Scientist: The target is a TetR family transcriptional regulator from Enterobacteriaceae, and the binder is a nanobody. I'll number both sequentially along the chains as shown.

Target sequence: MSDTTPKRKNDPEGLKKRILAGALQTFAEYGMQGARMEQIAELAQTTKRIVVYHFINKEKLYIEVLEQVYQAIR

Starting nanobody: QVQLVETGGGSVQAGDSLTLSCAASERIFGLIAMGWYRQVPGKEREPVAALLVSDGRTNYADSVEGRFTISRDNAKNTMYLRMSSLKPEDTAVYYCAADRISDDGVETYYWGQGTQVTVSS

Backbone model:
């Protein structure tokens, strides 16, 4: 009898989407100045290090979120 | 046990170029990302450049974009940061980092010891 343990998969596109969603929520609640990368990482179920690999810093992430919001309302 | 070792640091003049190397002591299986950070005394370590292994995508801090290039050589287990048009503001200790996921899903990361880059005007 074997147990199947879930493994974390390397899904960079899915992870990128979760990071953007967590960022949108965080920026909406705290604004750019109040938002913290650690909070965004937590919402995306990842680490700050991984968020940095995808977006480098909060400023670049904010720009990407704004672009997505702009595209969604057109 | 994987260790990352930075080399290539040194003292140069503004406008010069340097290439930093980050050698892993052995191949890193499950590698997902690599990057370079830098730290000026009294400040937090800040990200400079990142590379995602899955698709080769790179990201750079605005302050270095267009001047720095991250790359890797899988055959040598080595990552590079090519730095051109160096400015005094680029003076810092530079650290490489790598993140991996094991077969059982455990994430592990590594840091190098750092290499000093000093840019004089």
């Amino acid at each position: 009898m074997s147990d199947t343990t879930p493994k974390r998969k390397n899904d960079p596109e899915g992870l990128k989407k979760r990071i953007l969603a967590g960022a949108l929520q965080t920026f909406a609640e705290y604004g750019m100045q109040g938002a913290r990368m650690e909070q965004i990482a937590e919402l995306a179920q990842t680490t700050k290090r991984i968020v940095v690999y995808h977006f480098i810093n909060k400023e670049k992430l904010y720009i990407e979120v704004l672009e997505q919001v702009y595209q969604a309302i057109r | 046990q994987v260790q990352l070792v930075e080399t290539g640091g040194g003292s140069v003049q503004a406008g010069d170029s340097l290439t930093l190397s980050c050698a892993a002591s052995e191949r890193i299986f499950g590698l997902i990302a690599m990057g370079w950070y830098r730290q000026v005394p009294g400040k937090e370590r800040e990200p400079v450049a990142a590379l995602l292994v899955s698709d080769g995508r790179t990201n750079y801090a605005d302050s270095v974009e267009g001047r720095f290039t991250i790359s890797r050589d899988n055959a040598k287990n080595t990552m590079y940061l090519r730095m051109s048009s160096l400015k005094p503001e680029d003076t810092a200790v530079y650290y490489c980092a790598a993140d991996r996921i094991s077969d059982d899903g455990v994430e592990t990361y590594y840091w190098g010891q750092g290499t000093q880059v000093t840019v004089s005007s």

How does the starting design sit?

Colleague: It lies across helical surface and neighboring loops of the target, with target Tyr53 near the middle. Binder Ala33, Ala50 and Leu52 rest against Tyr53, and Leu52 also reaches target His54. Binder Asn59 uses its side chain to hydrogen-bond to the backbone of both those target residues. In CDR3, Asp99 forms a salt bridge with target Arg49 and a hydrogen bond to Tyr53, while Glu107 pairs with target Arg8 and Arg49. At the edge, binder Asp62 and Glu65 pair with target Lys60. Less comfortably, binder Asp55 sits near target Glu13, and binder Arg57 near target Lys16, like charge beside like.

Scientist: And how far can we trust any of this?

Colleague: Both the structures and the binding effects we discuss come out of a structure prediction model, not a bench experiment. Whether any of these designs really binds is unknown.

Scientist: Then take the starting design as the baseline. The first trial is Leu52Asn, in CDR2. What happens when that greasy side chain becomes a polar one?

Colleague: It ranks far worse, so the baseline stays. Leu52 lies against target Tyr53 and His54; with Asn52 the model finds no placement it trusts, so there are no new contacts to read. A likely reason is that a polar amide is a poor substitute for a hydrophobic side chain against the Tyr53 ring.

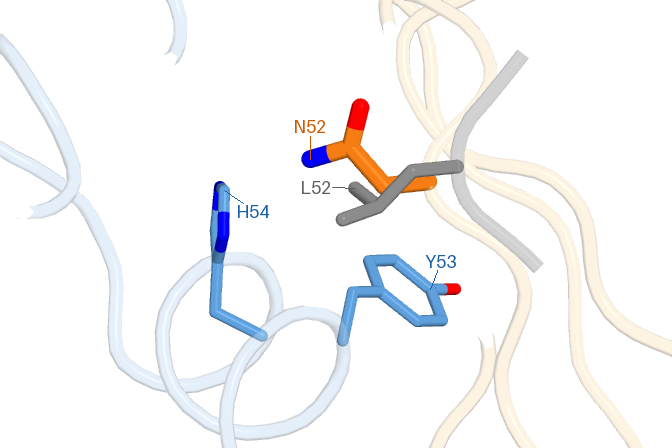
Close-up of Leu52Asn, with the old side chain in gray, the new one in orange, and target residues Tyr53 and His54 in blue. Here and below, any dashes link polar atoms that lie close in one sampled model; the text follows the consensus of the predictions, so the two can differ.

Scientist: Next, a pair in CDR3 on the same baseline: Asp103Thr + Tyr109Leu. One removes a charge, the other an aromatic ring.

Colleague: Together they are expected to hurt badly, and the baseline is unchanged. Asp103 has no steady contact with the target, whereas Tyr109 lies against target Arg49. The pair leaves no dependable pose. Losing the aromatic surface beside Arg49 may be the costlier part, but this trial can't separate the two replacements.

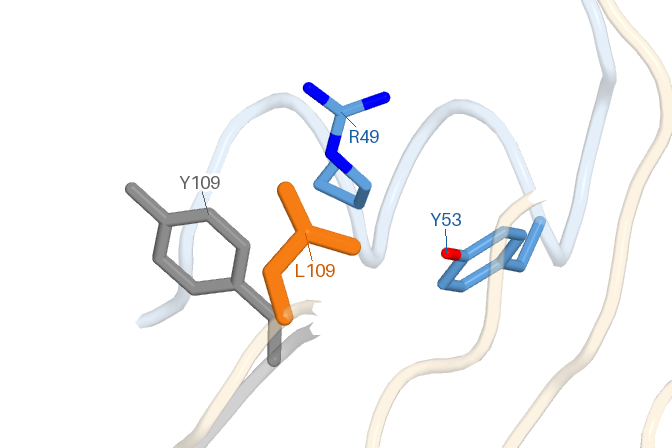
Close-up of Tyr109Leu, with target residues Arg49 and Tyr53.

Scientist: Gly105Met, also in CDR3, puts a long, flexible side chain where there was none. What does it do?

Colleague: It ranks about level with the baseline, which therefore stays. Gly105 offers a backbone hydrogen bond to target Arg8. Met105 instead lays its side chain along target Lys7 and Arg8, and binder Asp99 gains some contact with Arg49. One kind of contact seems to be traded for another, with no net predicted benefit.

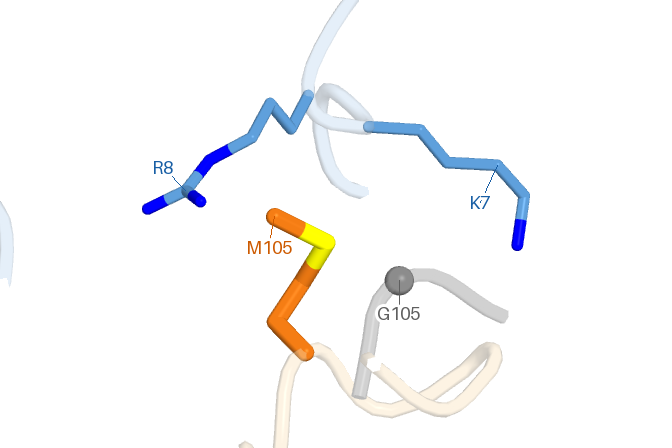
Close-up of Gly105Met, with target residues Lys7 and Arg8.

Scientist: Now Ile101Tyr, again in CDR3 and again on the starting design. Ile101 has no steady contact with the target. Does a larger aromatic side chain change that?

Colleague: It does, and this replacement is expected to enhance affinity by a large margin. It becomes the new baseline. Tyr101 now rests against target Asn10, and binder Glu107 picks up contact with target Thr47, though it gives up its salt bridge with Arg8. The gain probably comes from the tyrosine's greater reach and its mix of ring and hydroxyl, which suits a polar loop.

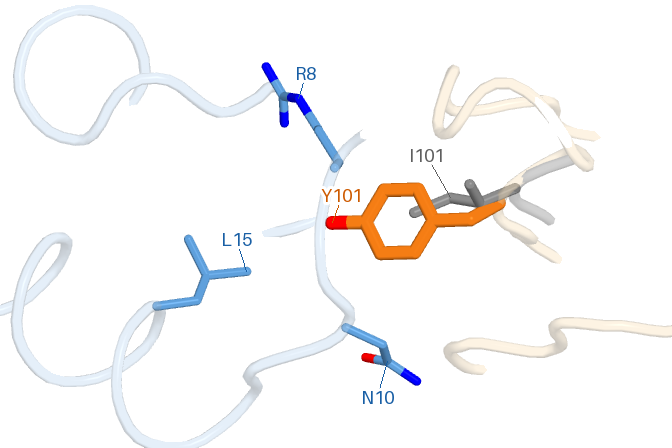
Close-up of Ile101Tyr, with target residues Arg8, Asn10 and Leu15.

Scientist: With Tyr101 in place, back to CDR2: Leu52Phe. This one keeps the position hydrophobic but makes it aromatic and bulkier.

Colleague: Far worse in the ranking; the Tyr101 design remains the baseline. Leu52 was touching target Tyr53 and His54, and with Phe52 the model no longer commits to a binding pose. Size is the plausible culprit, since the ring is hydrophobic enough but needs more room than leucine.

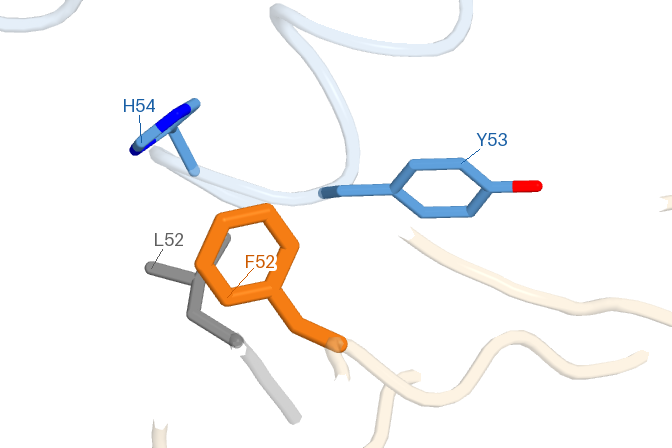
Close-up of Leu52Phe, with target residues Tyr53 and His54.

Scientist: Met34Thr is in CDR1, swapping a long hydrophobic side chain for a short polar one. How does it fare?

Colleague: No real change in predicted affinity, and the baseline holds. Met34 only grazes target Tyr53, and so does Thr34. Binder Arg57 gains a hydrogen bond to target His54, yet that doesn't lift the ranking. A residue with so little contact probably has little to lose.

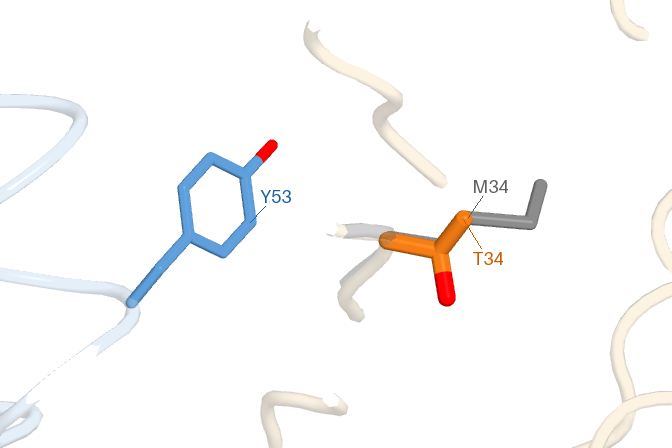
Close-up of Met34Thr, with target residue Tyr53.

Scientist: Ala97Ser, at the start of CDR3, adds just one hydroxyl, close to Tyr53. What does the model make of it?

Colleague: It ranks better, a plain gain rather than a large one, and it is carried forward as the new baseline. Ala97 had only marginal contact with target Tyr53, while Ser97 hydrogen-bonds to it. Binder Arg57 also gains hydrogen bonds to His54, to both its side chain and its backbone. The small polar group likely helps by giving Tyr53 a partner without adding much bulk.

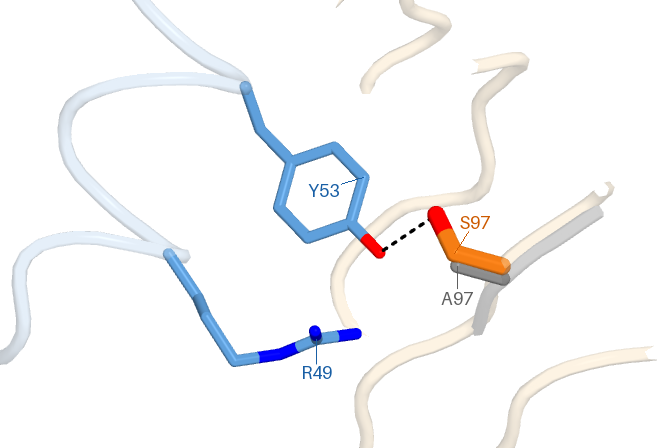
Close-up of Ala97Ser, with target residues Arg49 and Tyr53.

Scientist: The baseline now carries Tyr101 and Ser97. Position 52 comes up again with Leu52Ile, which has the same number of atoms in a different branching.

Colleague: This one is neutral, so Leu52 stays in the baseline. Ile52 keeps the contacts with target Tyr53 and His54. Elsewhere, binder Tyr37 gains contact with target Val52, while Arg57 loses its hydrogen bond to the His54 backbone. Similar size and greasiness would explain the similar ranking.

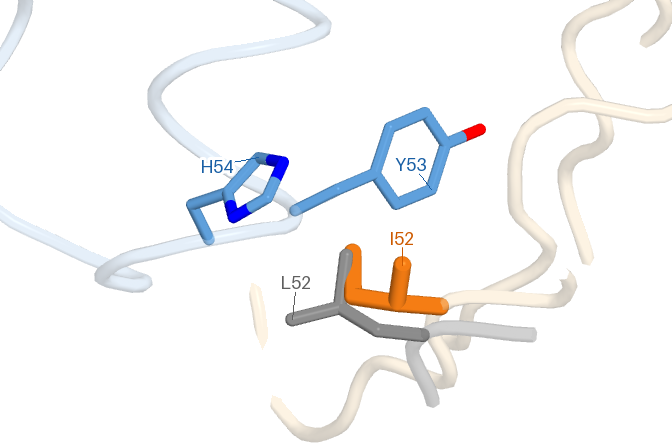
Close-up of Leu52Ile, with target residues Tyr53 and His54.

Scientist: Ser97Gly takes away the whole side chain at 97. How does that compare with the baseline?

Colleague: It is expected to reduce affinity severely, and Ser97 is kept. The hydrogen bond to target Tyr53 disappears, leaving Gly97 with only slight contact. Binder Arg57 loses its hydrogen bond to the His54 side chain, and binder Trp111 its contact with Arg49, although Glu107 gains a salt bridge there. The missing hydrogen bond can't be the full story, because alanine lacked it too and cost far less. Glycine's extra backbone flexibility may add to the damage.

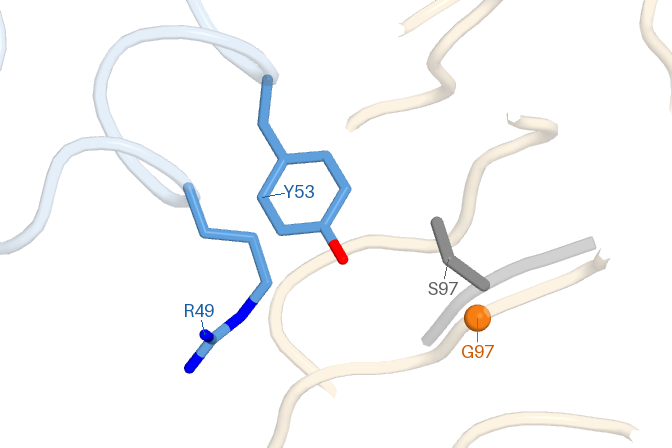
Close-up of Ser97Gly, with target residues Arg49 and Tyr53.

Scientist: Another pair, Ala33Val + Ser54Val. Ala33 is in CDR1 against Tyr53, and Ser54 is in CDR2 against target Pro12. Both become branched and hydrophobic.

Colleague: The pair ranks far worse, and the baseline doesn't move. Neither new side chain can be assigned contacts, because the predicted pose is unreliable. Extra bulk at 33, right beside Tyr53, is a reasonable suspect, but the two replacements were made together and the blame can't be divided.

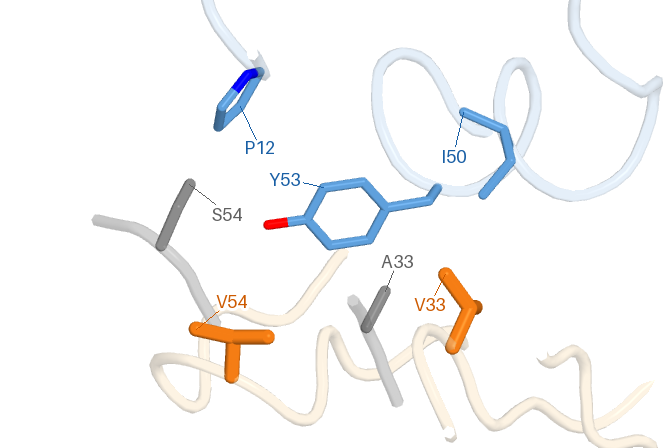
Close-up of Ala33Val + Ser54Val, with target residues Pro12, Ile50 and Tyr53.

Scientist: Asp99Gly in CDR3 removes a side chain that touches both Arg49 and Tyr53. What follows?

Colleague: A large predicted loss, so Asp99 remains. In the baseline, Asp99 forms a salt bridge with target Arg49, hydrogen-bonds to Tyr53 and lies against both. Glycine can supply none of those side-chain interactions, and the model has no firm pose to offer. Losing the negative charge opposite Arg49 probably matters most.

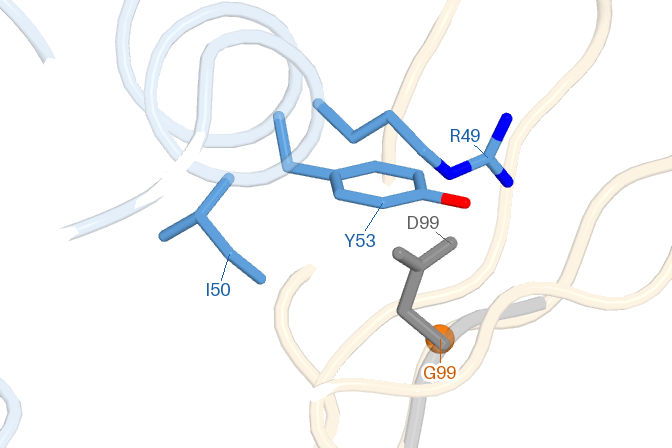
Close-up of Asp99Gly, the variant laid onto the earlier design's pose, with target residues Arg49, Ile50 and Tyr53.

Scientist: Asn59Gly does something similar in CDR2, at the residue that holds the target's backbone.

Colleague: It too is expected to hurt greatly, and the baseline stands. The Asn59 side chain hydrogen-bonds to the backbone of target Tyr53 and His54 and rests against Ile56. With Gly59 the binding pose is no longer predicted with confidence. The simplest inference is that the amide is needed, since glycine has no side chain to make those bonds.

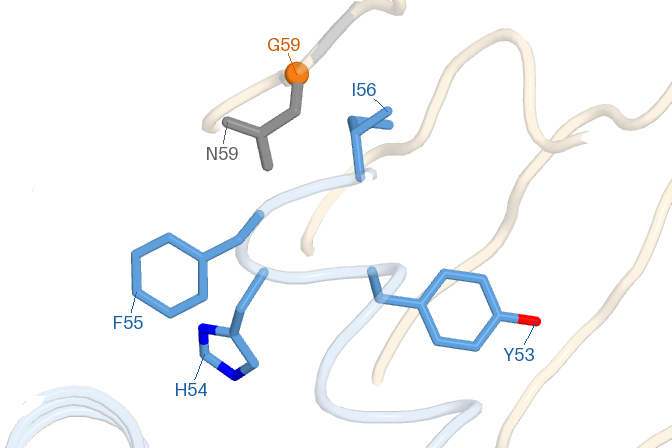
Close-up of Asn59Gly, with the variant laid onto the earlier design's pose and target residues Tyr53, His54, Phe55 and Ile56.

Scientist: Leu52Ile returns, this time with a partner: Leu52Ile + Ser54Gly. Does the company matter?

Colleague: Apparently so: the pair ranks better, a plain improvement, and becomes the new baseline. Ile52 now touches target Pro12 as well as Tyr53 and His54. Gly54 has little contact left with Pro12, but binder Asp55 moves into contact with it, and Tyr37 gains contact with Val52. Arg57 gives up its hydrogen bond to the His54 backbone. Leu52Ile alone was neutral, so the gain depends on Ser54Gly or on the combination; Ser54Gly was never tried alone. Less bulk at 54 may let its neighbors approach Pro12.

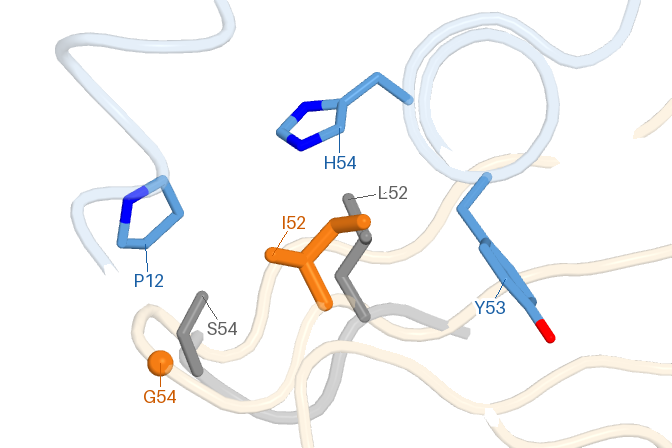
Close-up of Leu52Ile + Ser54Gly, with target residues Pro12, Tyr53 and His54.

Scientist: On that baseline, Asp103Glu in CDR3 keeps the charge and lengthens the side chain. Does it find a partner?

Colleague: It doesn't, and the ranking is essentially unchanged, so Asp103 stays. Neither Asp103 nor Glu103 holds a steady contact with the target. With the charge the same and nothing nearby to engage, little difference is to be expected.

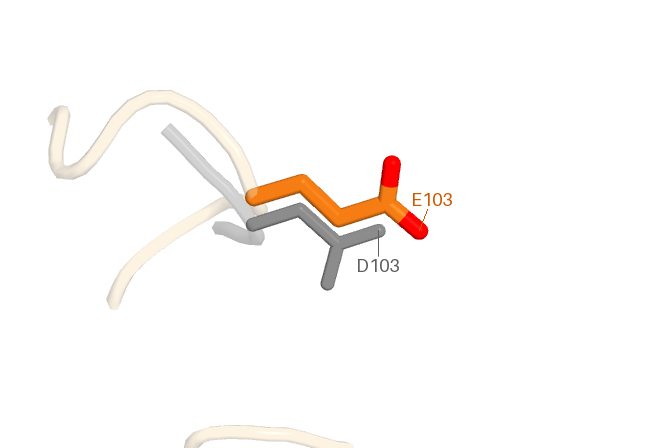
Close-up of Asp103Glu, with no target residue close enough to be drawn.

Scientist: Gly105Asp puts a negative charge near target Lys7 and Arg8. How does that rank?

Colleague: On a par with the baseline, which keeps Gly105. Opposite charges might suggest a salt bridge, but none is predicted: Gly105 only skims Lys7 and Arg8, and Asp105 has no steady contact at all. The charge probably goes unused.

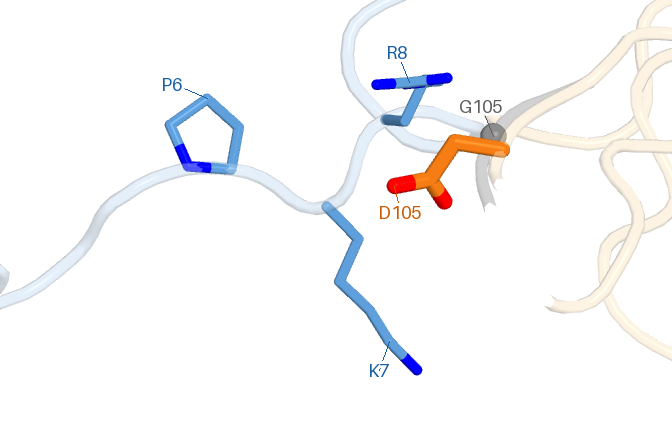
Close-up of Gly105Asp, with target residues Pro6, Lys7 and Arg8.

Scientist: And Ala33Leu + Ser97Thr? Both side chains grow, and both positions face Tyr53.

Colleague: Far worse, and the baseline is retained. Ala33 had been resting against Tyr53 and Ser97 hydrogen-bonding to it, but the pair gives no pose worth reading. Threonine keeps a hydroxyl, so crowding around Tyr53 is a fair guess, though the trial doesn't say which replacement does the harm.

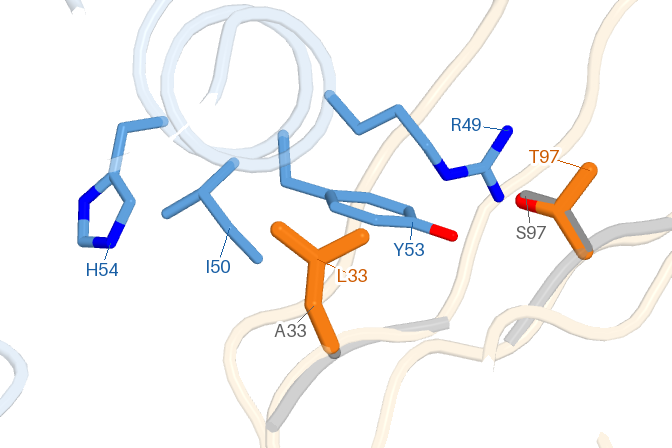
Close-up of Ala33Leu + Ser97Thr, the variant laid onto the earlier design's pose, with target residues Arg49, Ile50, Tyr53 and His54.

Scientist: So which design comes out on top?

Colleague: The one carrying Leu52Ile, Ser54Gly, Ala97Ser and Ile101Tyr. It ranks far better than the starting design, and its predicted interface is confident.

Best design: QVQLVETGGGSVQAGDSLTLSCAASERIFGLIAMGWYRQVPGKEREPVAALIVGDGRTNYADSVEGRFTISRDNAKNTMYLRMSSLKPEDTAVYYCSADRYSDDGVETYYWGQGTQVTVSS

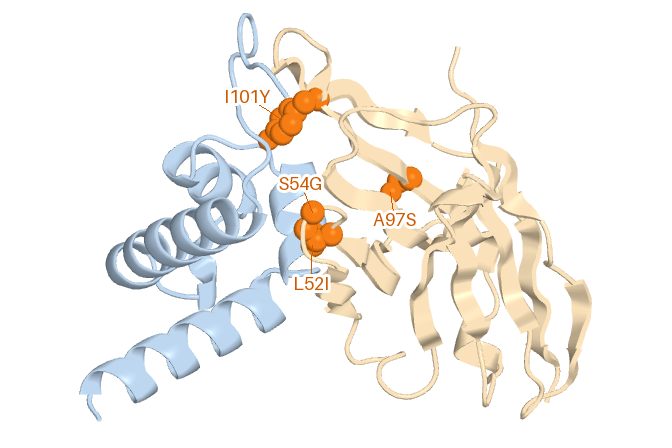
The whole final complex, with the target in pale blue, the binder in pale orange, and the side chains that differ from the start as orange spheres.

Scientist: What does this target want from a binder, then?

Colleague: The predictions favor a close fit around target Tyr53, His54 and Arg49. Position 52 wants a mid-sized aliphatic side chain: leucine and isoleucine both serve, while asparagine and phenylalanine rank far worse. Position 59 wants asparagine's side chain for the target's backbone, and position 99 wants aspartate for Arg49 and Tyr53; glycine fails at both.

At 97, serine ranks above alanine, and glycine falls far below serine. Tyrosine at 101 gives the largest single gain, reaching the loop around Asn10.

Scientist: And what should be avoided?

Colleague: Bulk near Tyr53, most likely. Larger residues at 33 appear only in failing pairs, so keeping alanine there is prudent rather than proven. The same caution covers threonine at 97 and the loss of Tyr109. Small residues at 54 look preferable, but glycine's benefit was seen only alongside Ile52. Positions 34, 103 and 105 seem to offer little: the single replacements tried there leave the ranking about where it was. Effort is better spent where a side chain can meet the target.